The target is the Sporulation initiation factor Spo0A C-terminal domain-containing protein from unclassified Anaerotruncus; the sequence shown may be one domain of it.

Target: MTTVESQIYEFLRKGGKEFKALSCAIMVMERLLFEEKKSIYDIQVTKDIYPEVVKLMGGGPASVTRNIARAARKCWKSQEAQIREKVIGEPCEDMHAPRDLILYLAVYAHFGIPYYEAIRKFPGDFG
Starting binder: EPSFFAYLSLFLDVISAVKLDGMSEDEAIKKYIKKVAKSKNPRKRAVVEESDEEDLKEELRKLLKEFDEDDDE

Structure prediction before any mutation:
């Protein structure tokens, strides 16, 4: 496992309930994109992802939303340079929405390469 | 070499079967190991193909236990 993948994995696995919620959201997104072949533009996290996370973890939609937002902010602030270089792969503005991080990490989880490289090399794998 | 994200994907299939469908742990683990072994995604197949099956099952049981544990320390 690469240093970037190892650091993100440890952060997601061992970060308590909020990072478990983010991990679930990432894997639900990966499934929607690559198993169900949904277009990136058709996926709404509050409609398509967070209800599935509630089913897996319990609690409610508000709790899941807050936990994911907190985890995403912490992940971005602590890993920004590595995420920009290894997960996203091109310059981008500051990340303000958890949806974007969930998307980038889901594509990275599937291909093991940066997001912009993946969409360029494997456009037929996206819905 | 297996990806930890591919392990996580297999684990999420297993935990959803256990928690949402009422499947036993052993049944869910067996089912989803078979499913991953037939996946079109070679990064996912590597989880099963590059692992001893009994070690993989034990790791999945460990992850199921850790997922439900509180971090109250």
């Amino acid at each position: 496992m690469t240093t970037v993948e190892s650091q993100i994995y440890e952060f997601l696995r061992k970060g308590g309930k909020e990072f478990k919620a983010l991990s679930c959201a990432i894997m639900v997104m990966e499934r929607l994109l690559f198993e169900e072949k949904k277009s990136i533009y058709d996926i709404q996290v509050t409609k398509d992802i967070y209800p599935e996370v509630v089913k897996l973890m319990g609690g409610g939609p508000a709790s899941v939303t807050r936990n994911i937002a907190r985890a995403a902010r912490k992940c971005w602030k602590s890993q920004e340079a590595q995420i920009r270089e290894k997960v996203i792969g091109e310059p981008c503005e500051d990340m303000h929405a958890p949806r974007d991080l969930i998307l980038y990490l889901a594509v990275y989880a599937h291909f093991g390469i940066p997001y912009y490289e993946a969409i360029r090399k494997f456009p037929g794998d996206f819905g | 070499e297996p990806s930890f994200f591919a392990y996580l994907s297999l684990f999420l299939d297993v935990i959803s079967a256990v928690k949402l469908d009422g499947m036993s742990e052993d049944e869910a683990i067996k089912k989803y190991i078979k499913k991953v072994a037939k996946s079109k995604n070679p990064r996912k197949r590597a989880v099963v193909e590059e692992s001893d099956e009994e070690d993989l099952k034990e790791e999945l049981r460990k992850l199921l236990k850790e997922f439900d544990e509180d971090d109250d320390e």

Every structure and every verdict below comes from computed models of the complex and how good the interface looks in them; nothing was measured in a laboratory.

Problem: Hey, Leu8→Pro + Lys19→Ile + Phe67→Thr, made together on the starting design, our first parent: good idea or bad idea for binding?
Solution: Bad idea; binding is predicted to drop, so the starting design remains the parent. In it, Leu8 and Lys19, both on the binder's helix 1, only graze the target's Ser23 and Leu56. Phe67, on helix 4, does more: its ring lies against the target's Lys20 and Cys24, and its backbone hydrogen-bonds to Lys20. The variant's model is too uncertain to show what replaces these contacts. Threonine is much smaller than phenylalanine, which may matter, but three substitutions share the blame.

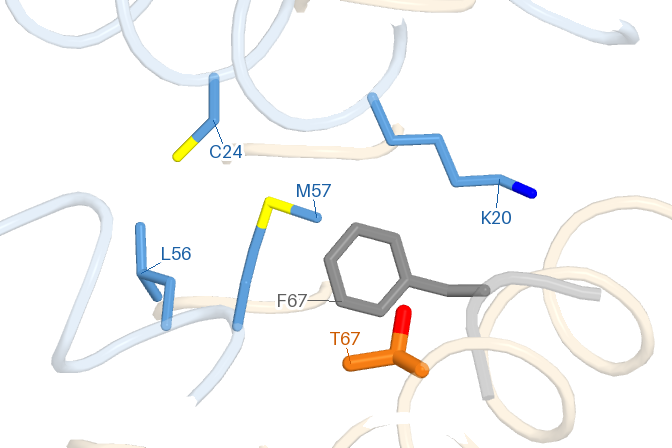
Phe67→Thr, with the old side chain in gray, the new one in orange and the target's Lys20, Cys24, Leu56 and Met57 in blue. Dashes in these pictures mark polar contacts in a single prediction; the discussion ignores those that don't recur across predictions.

Problem: What is your verdict on Asn41→Thr + Leu63→Gln + Asp71→Thr?
Solution: Detrimental, by prediction, and the parent is unchanged. All three residues sit at the edge of the contact. Asn41, in a loop, brushes the target's His110; Leu63, on helix 4, brushes Tyr9 and Arg13; Asp71, in the tail, comes near Lys17. No trustworthy new contacts can be read from the variant's model. Losing the negative charge of Asp71 beside a positive lysine could plausibly hurt, though the round cannot separate that from the other two changes.

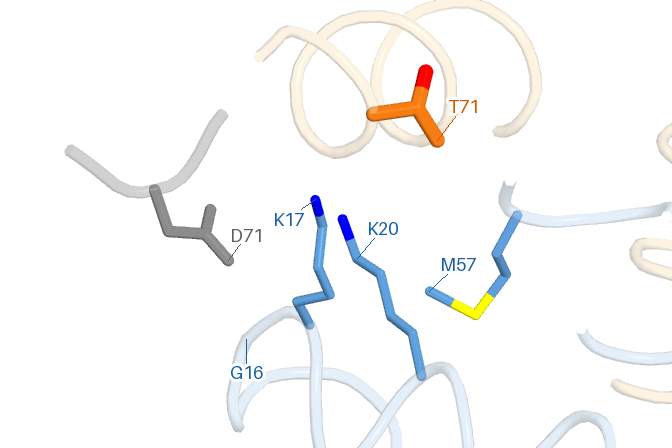
Asp71→Thr, laid onto the parent's pose, near the target's Gly16, Lys17, Lys20 and Met57.

Problem: How does Asn41→Met, on its own, change affinity for the target?
Solution: It probably lowers it, so the parent stays. This is a single substitution, so the predicted loss belongs to position 41. Asn41 has only a light touch on the target's His110 in the parent, and the model with methionine is not confident enough to show a new arrangement. Methionine swaps a polar side chain for a greasy one, and that may suit this spot poorly. Such a slight starting contact does not really explain the result.

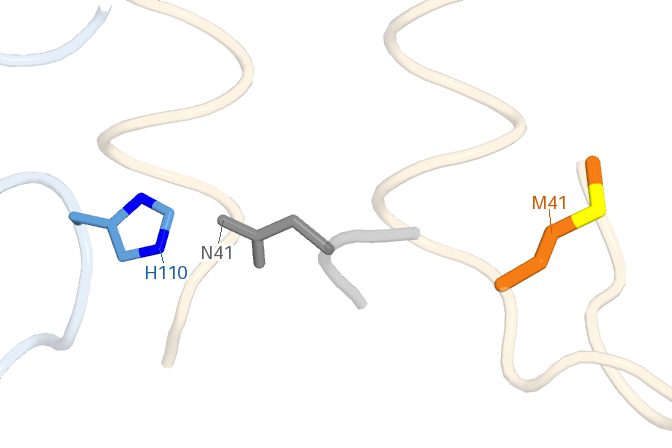
Asn41→Met, laid onto the parent's pose, beside the target's His110.

Problem: Could you be kind and say whether after Leu20→Tyr the binder attaches to the target better than before?
Solution: No, it is predicted to attach less well, and the parent is kept. Leu20 lies towards the end of helix 1, where it rests against the target's Lys55 and Leu56. What tyrosine does there cannot be read with any confidence. Tyrosine is larger than leucine and carries a polar hydroxyl, so it may fit less comfortably against Leu56.

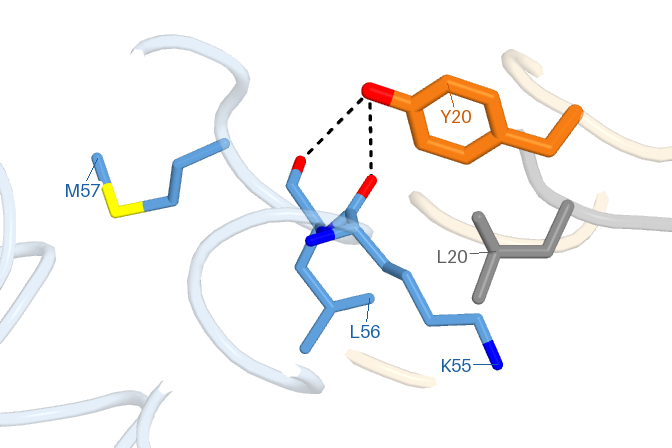
Leu20→Tyr, near the target's Lys55, Leu56 and Met57.

Problem: If the binder carried Phe5→Gly + Arg43→Gln + Leu63→Gly, would its binding to the target get stronger?
Solution: No, the models expect it to weaken instead, and the parent does not change. Phe5, at the start of helix 1, is the most engaged of the three, lying against the target's Glu5, Tyr108 and Ala109. Arg43, on helix 3, skims Phe111 and Gly112, while Leu63 skims Tyr9 and Arg13. The variant's own contacts are unclear. Glycine has no side chain to fill the space a phenylalanine leaves, which is a likely part of the loss, but the round does not isolate it.

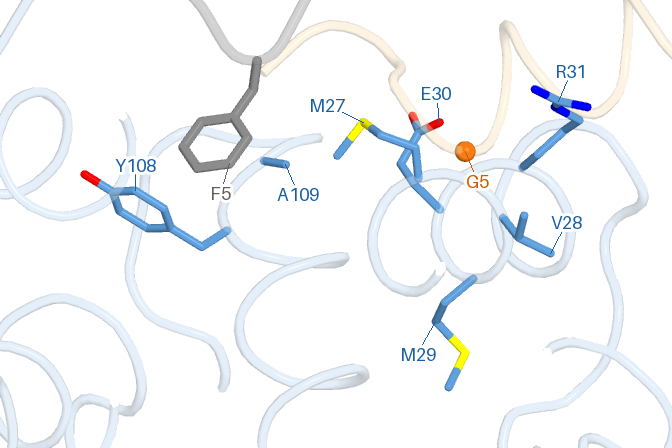
Phe5→Gly, laid onto the parent's pose, near the target's Met27, Val28, Met29, Glu30, Arg31, Tyr108 and Ala109.

Problem: State whether Phe4→Gln is favourable or unfavourable for binding.
Solution: Favourable, according to the prediction, and the variant becomes the new parent. Phe4, near the start of helix 1, lies against the target's Met1 and Tyr9. Gln4 keeps Tyr9, gives up Met1, and settles against Glu5 and Ser6. Its side chain hydrogen-bonds to Ser6, both to that residue's side chain and to its backbone, while its own backbone bonds to Glu5. Elsewhere, the binder's Arg43 gains a salt bridge with Glu5. A polar side chain probably suits this polar stretch better than a greasy ring.

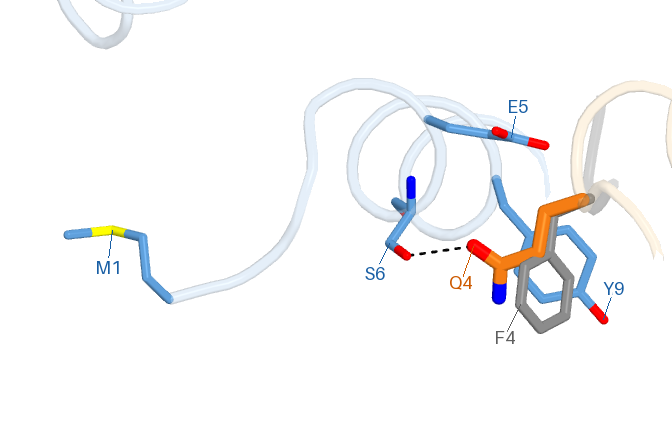
Phe4→Gln, near the target's Met1, Glu5, Ser6 and Tyr9.

Problem: Hey, Phe67→Glu, on the parent that now carries Gln4: good idea or bad idea for binding?
Solution: Bad idea; binding is predicted to drop by a large margin, and the Gln4 parent stays. Here Phe67 lies against the target's Leu12, Cys24 and Met57, and its backbone hydrogen-bonds to Lys20. The model of the glutamate version is not reliable enough to give its contacts. The likely trouble is a negative charge placed among mostly greasy neighbours. Lys20 is close by, yet its opposite charge evidently does not rescue the prediction.

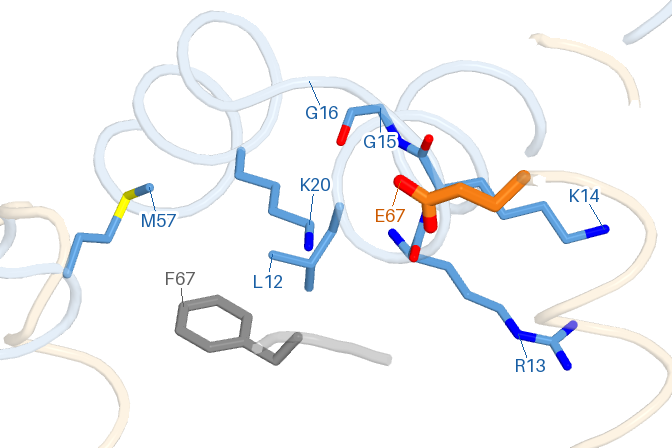
Phe67→Glu, laid onto the parent's pose, near the target's Leu12, Arg13, Lys14, Gly15, Gly16, Lys20 and Met57.

Problem: What is your verdict on Leu12→His?
Solution: Beneficial, and by a large predicted margin; the variant is the new parent. Leu12, in the middle of helix 1, sits against the target's Met27 and Arg31. His12 keeps Met27, leaves Arg31 and reaches Cys24 and Leu56. The binder's Phe5 also comes to lie on the target's own Leu12. There are costs: Asp13 loses its salt bridge with Arg31, and Lys62 ends up near the like-charged Arg13. Moving a partly polar ring away from a positive arginine may help, but the contacts do not fully account for so large a gain.

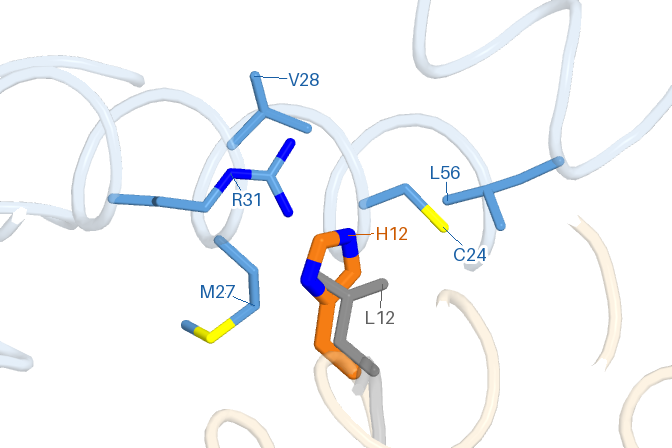
Leu12→His, near the target's Cys24, Met27, Val28, Arg31 and Leu56.

Problem: How does Phe67→Tyr, made on the His12 parent, change affinity for the target?
Solution: It probably lowers it, so the parent is kept. Phe67 touches the target's Cys24 and Met57, with its backbone bonded to Lys20. Tyr67 loses all of that and lies against Lys20 instead. Nearby, Glu66 loses its backbone hydrogen bond to Lys20 and His12 lets go of Leu56, while Leu8 picks up the target's Leu12. The ring is still aromatic, so the added polar hydroxyl is the likely misfit in this greasy corner.

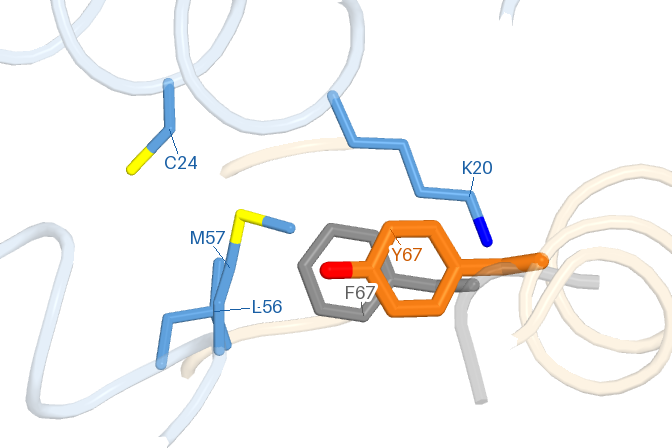
Phe67→Tyr, near the target's Lys20, Cys24, Leu56 and Met57.

Problem: Could you be kind and say whether after Leu8→Arg + Arg43→Ile + Glu66→Leu the binder attaches to the target better than before?
Solution: No, it is predicted to attach far less well, and the parent stays. Leu8 leaves the target's Tyr9 and Met27; as arginine it forms a salt bridge with Glu30 and a side-chain hydrogen bond to the backbone of Ala109. Ile43 has no lasting contact, where Arg43 held Glu5, the backbone of Ala109, Phe111 and Gly112. Leu66 keeps its backbone bond to Lys20 but swaps a salt bridge with Arg13 for mere packing. The whole binder shifts, and Ser3 and Gln4 lose their hydrogen bonds to Glu5 and Ser6. Lost charge pairing probably contributes, but no single substitution can be blamed.

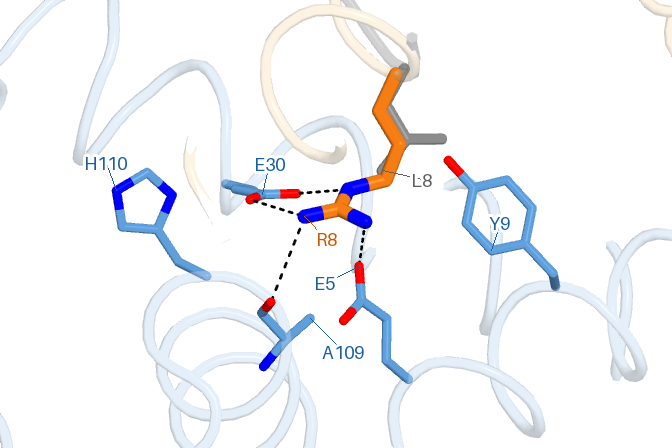
Leu8→Arg, with the old binder laid onto the new pose, near the target's Glu5, Tyr9, Glu30, Ala109 and His110.

Problem: If the binder carried Gln4→Phe + Arg43→Tyr + Leu63→Phe, would its binding to the target get stronger?
Solution: No, it is expected to weaken greatly, and the parent stands. Phe4 rests on the target's Tyr9 and Leu12 but gives up the hydrogen bonds Gln4 made to Glu5 and Ser6. Tyr43 spreads over Ala109, His110, Phe111 and Gly112, yet loses the salt bridge with Glu5 and the bond to the backbone of Ala109. Phe63 no longer holds Arg13. The pattern suggests that extra aromatic surface does not repay lost polar contacts, though the three changes cannot be told apart.

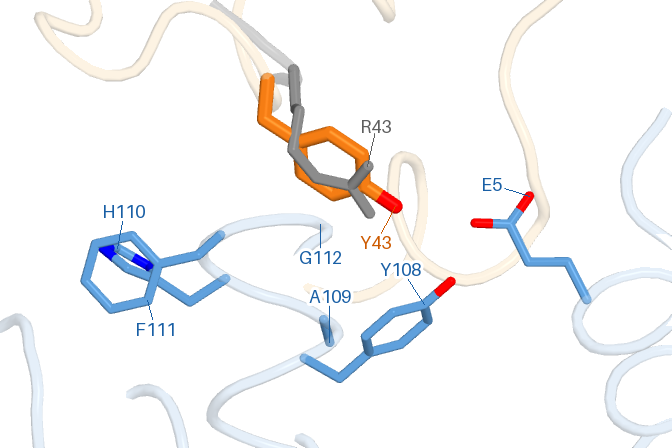
Arg43→Tyr, near the target's Glu5, Tyr108, Ala109, His110, Phe111 and Gly112.

Problem: State whether Lys44→Leu is favourable or unfavourable for binding.
Solution: Favourable, on the prediction, and this variant becomes the parent. Lys44, on helix 3, makes a salt bridge with the target's Glu30; Leu44 touches nothing steadily. The gains lie elsewhere: Ser9 hydrogen-bonds to Arg31 through both its backbone and its side chain, and His12 moves onto Arg31, leaving Cys24 and Leu56. So this salt bridge seems dispensable, but why losing it should help is not clear from the contacts.

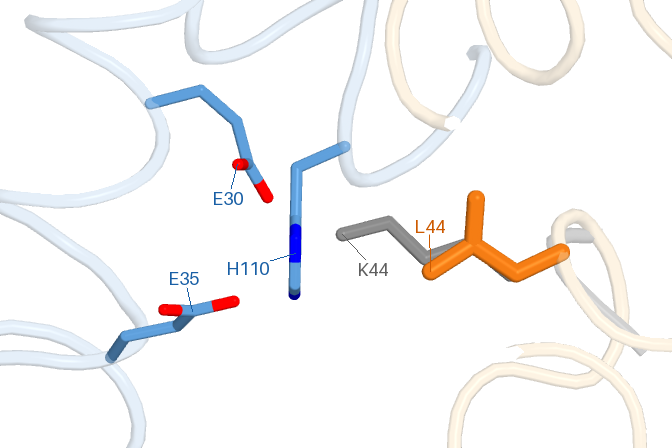
Lys44→Leu, near the target's Glu30, Glu35 and His110.

Problem: Hey, Asn41→Met once more, now on the parent with Leu44: good idea or bad idea for binding?
Solution: Bad idea; binding is predicted to drop sharply, and the Leu44 parent stays. Asn41 is better placed in this parent than in the starting design, with its side chain hydrogen-bonded to the backbone of the target's His110. The methionine model is too unsure to show its contacts, but methionine's side chain cannot form an ordinary hydrogen bond of that kind, a likely reason for the loss.

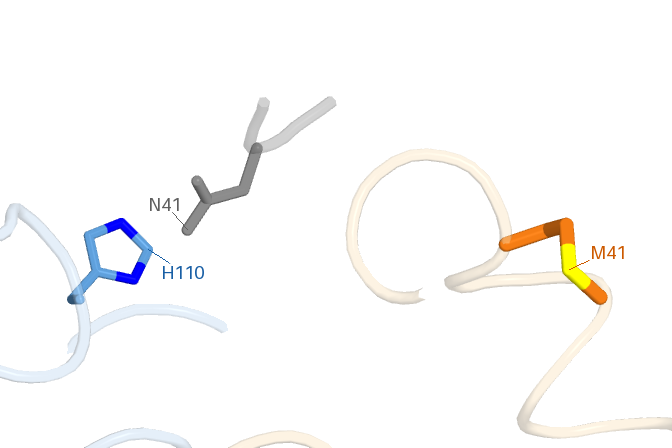
Asn41→Met, laid onto the Leu44 parent's pose, beside the target's His110.

Problem: What is your verdict on Gln4→Asn?
Solution: Detrimental, with a large predicted loss, so glutamine stays in the parent. Asn4 looks surprisingly similar: its backbone still bonds to the target's Glu5, it still lies against Glu5 and Tyr9, and its side chain hydrogen-bonds to Ser6. Away from the site, Asn41 loses its bond to the backbone of His110. Asparagine is shorter than glutamine and may seat the helix end less well, but the contacts at position 4 do not explain a fall this big.

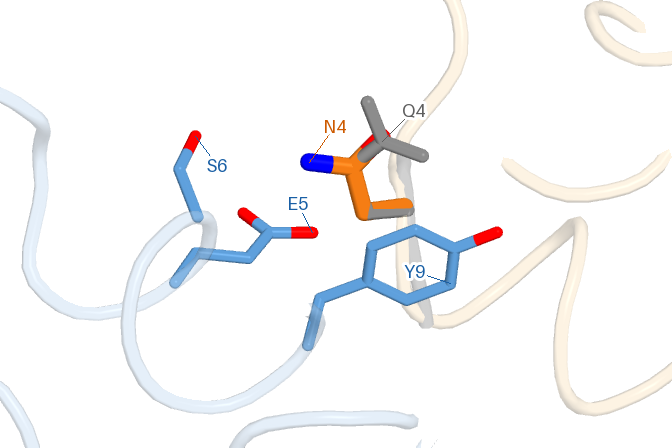
Gln4→Asn, near the target's Glu5, Ser6 and Tyr9.

Problem: How does Tyr7→Leu + Ile15→Leu + Asp21→Lys change affinity for the target?
Solution: It probably raises it, and the triple variant becomes the parent. All three positions are on helix 1. Leu15 settles against the target's Leu56, which Ile15 merely skims. Leu7 gains a faint touch on Tyr9, where Tyr7 had no steady contact, and residue 21 meets nothing before or after. Gln4 loses its packing on Glu5, and His12 its packing on Arg31. The firmer greasy contact at 15 is a plausible help, but the gain belongs to the set.

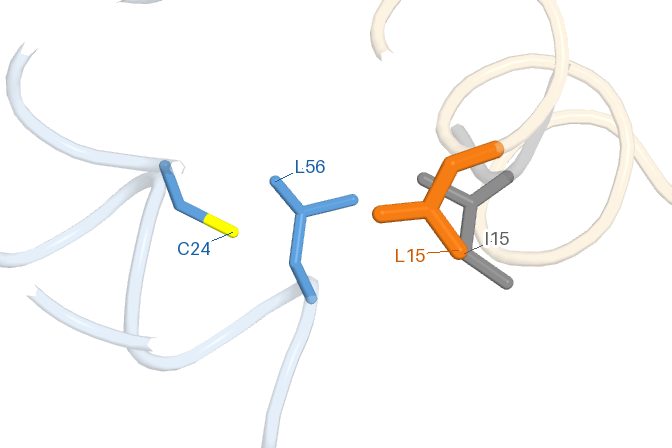
Ile15→Leu, near the target's Cys24 and Leu56.

Problem: Could you be kind and say whether after Ser16→Thr + Asn41→Met + Val47→Leu the binder attaches to the target better than before?
Solution: No, it is predicted to attach far less well, and the parent is kept. Ser16, on helix 1, just reaches the target's Leu56, and Val47, on helix 3, has no steady contact. Asn41 is the one with a clear role, its side chain bonded to the backbone of His110. New contacts cannot be read with confidence. Losing that polar bond is a reasonable suspect, without being proven by a round of three changes.

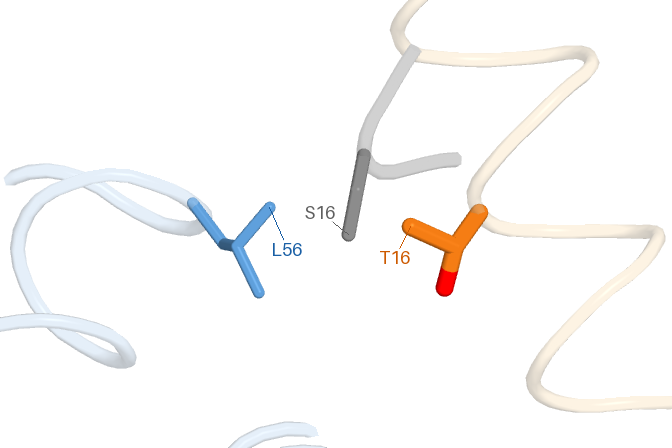
Ser16→Thr, laid onto the parent's pose, near the target's Leu56.

Problem: If the binder carried Ser3→His + Arg43→Ser + Asp71→Trp, would its binding to the target get stronger?
Solution: No, the prediction is that it would weaken greatly, and the parent stays. His3 only skims the target's Glu5, to which Ser3 hydrogen-bonds. Ser43 loses Arg43's bond to the backbone of Ala109 and its packing on Phe111 and Gly112. Trp71 lightly touches Lys17 and Met57, whereas Asp71 forms a salt bridge with Lys20, bonds to the backbone of Lys17 and lies on Gly16. Phe5 also lets go of Tyr9, Leu12 and Leu105. Replacing an acid beside lysines with a neutral ring probably costs something, but the losses are shared.

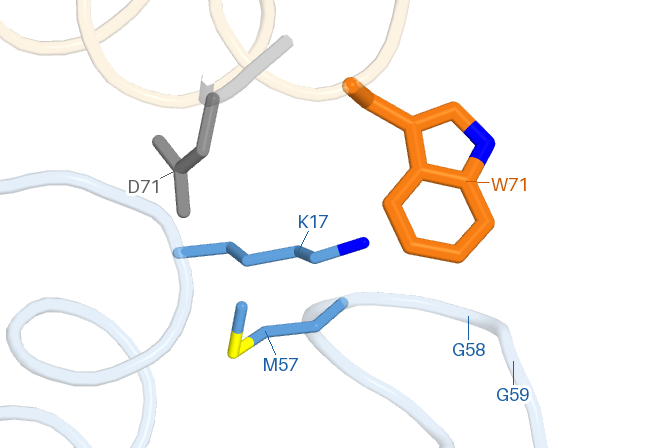
Asp71→Trp, with the old binder laid onto the new pose, near the target's Lys17, Met57, Gly58 and Gly59.

Problem: State whether Asn41→Met, alone on the current parent, is favourable or unfavourable for binding.
Solution: Unfavourable, with a large predicted loss; the parent keeps Asn41. This time the new contacts can be read. Met41 lies against the target's His110, but the hydrogen bond to that residue's backbone is gone. The binder also shifts, and Lys35 loses its salt bridge with Glu35. Greasy contact with His110 apparently does not make up for the lost polar one.

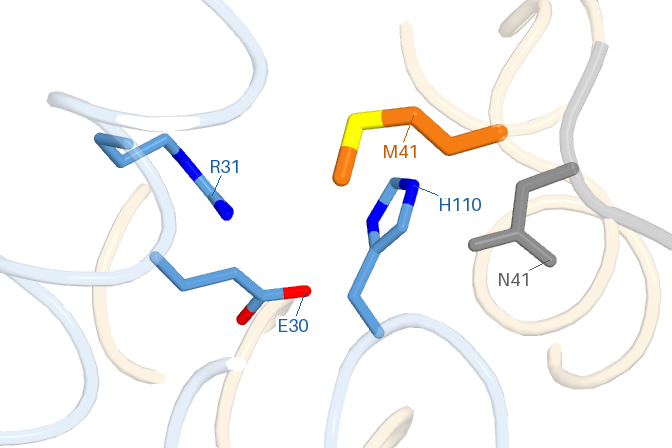
Asn41→Met, near the target's Glu30, Arg31 and His110.

The best design overall is therefore the parent from the Tyr7→Leu + Ile15→Leu + Asp21→Lys round, which also carries Phe4→Gln, Leu12→His and Lys44→Leu. It is predicted to bind far better than the starting design.

Final binder: EPSQFALLSLFHDVLSAVKLKGMSEDEAIKKYIKKVAKSKNPRLRAVVEESDEEDLKEELRKLLKEFDEDDDE

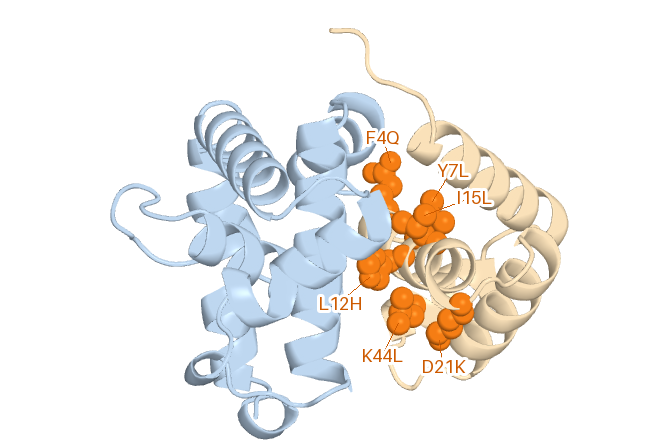
The whole final complex, with the target in pale blue, the binder in pale orange and the side chains that differ from the start as orange spheres.

What does this target want from a binder? The predictions favor a helix 1 that opens with a polar residue and then turns greasy. Position 4 does best with glutamine, beside the target's Glu5 and Ser6; phenylalanine and asparagine both look worse. Phe5 fills a pocket of mostly greasy and aromatic residues, including Tyr9, Leu105 and Tyr108, and Leu8 rests on Tyr9 and Met27; changes at both fared badly, though only in combinations. Histidine at 12 is strongly favored over leucine. Leucines at 15 and 20 suit Leu56, with the evidence for 15 coming from a joint change.

On helix 4, position 67 wants a plain phenylalanine against Cys24 and Met57. Tyrosine and glutamate each look worse alone, and threonine did so in company. Around it, acids suit the target's basic patch: Glu66 pairs with Arg13 and Asp71 with Lys20, although neither was tested alone. In the loop, Asn41 should stay polar to hold the backbone of His110, since methionine is predicted to hurt each time it is tried alone. Arg43 likewise appears worth keeping for Ala109, Phe111 and Gly112, again on combined evidence.

What to avoid, then, is charge or an added hydroxyl at 67, greasy residues at 41, and trading polar contacts at 4 for aromatic bulk. Nor is every salt bridge worth defending: giving up the one from Lys44 to Glu30 is predicted to help.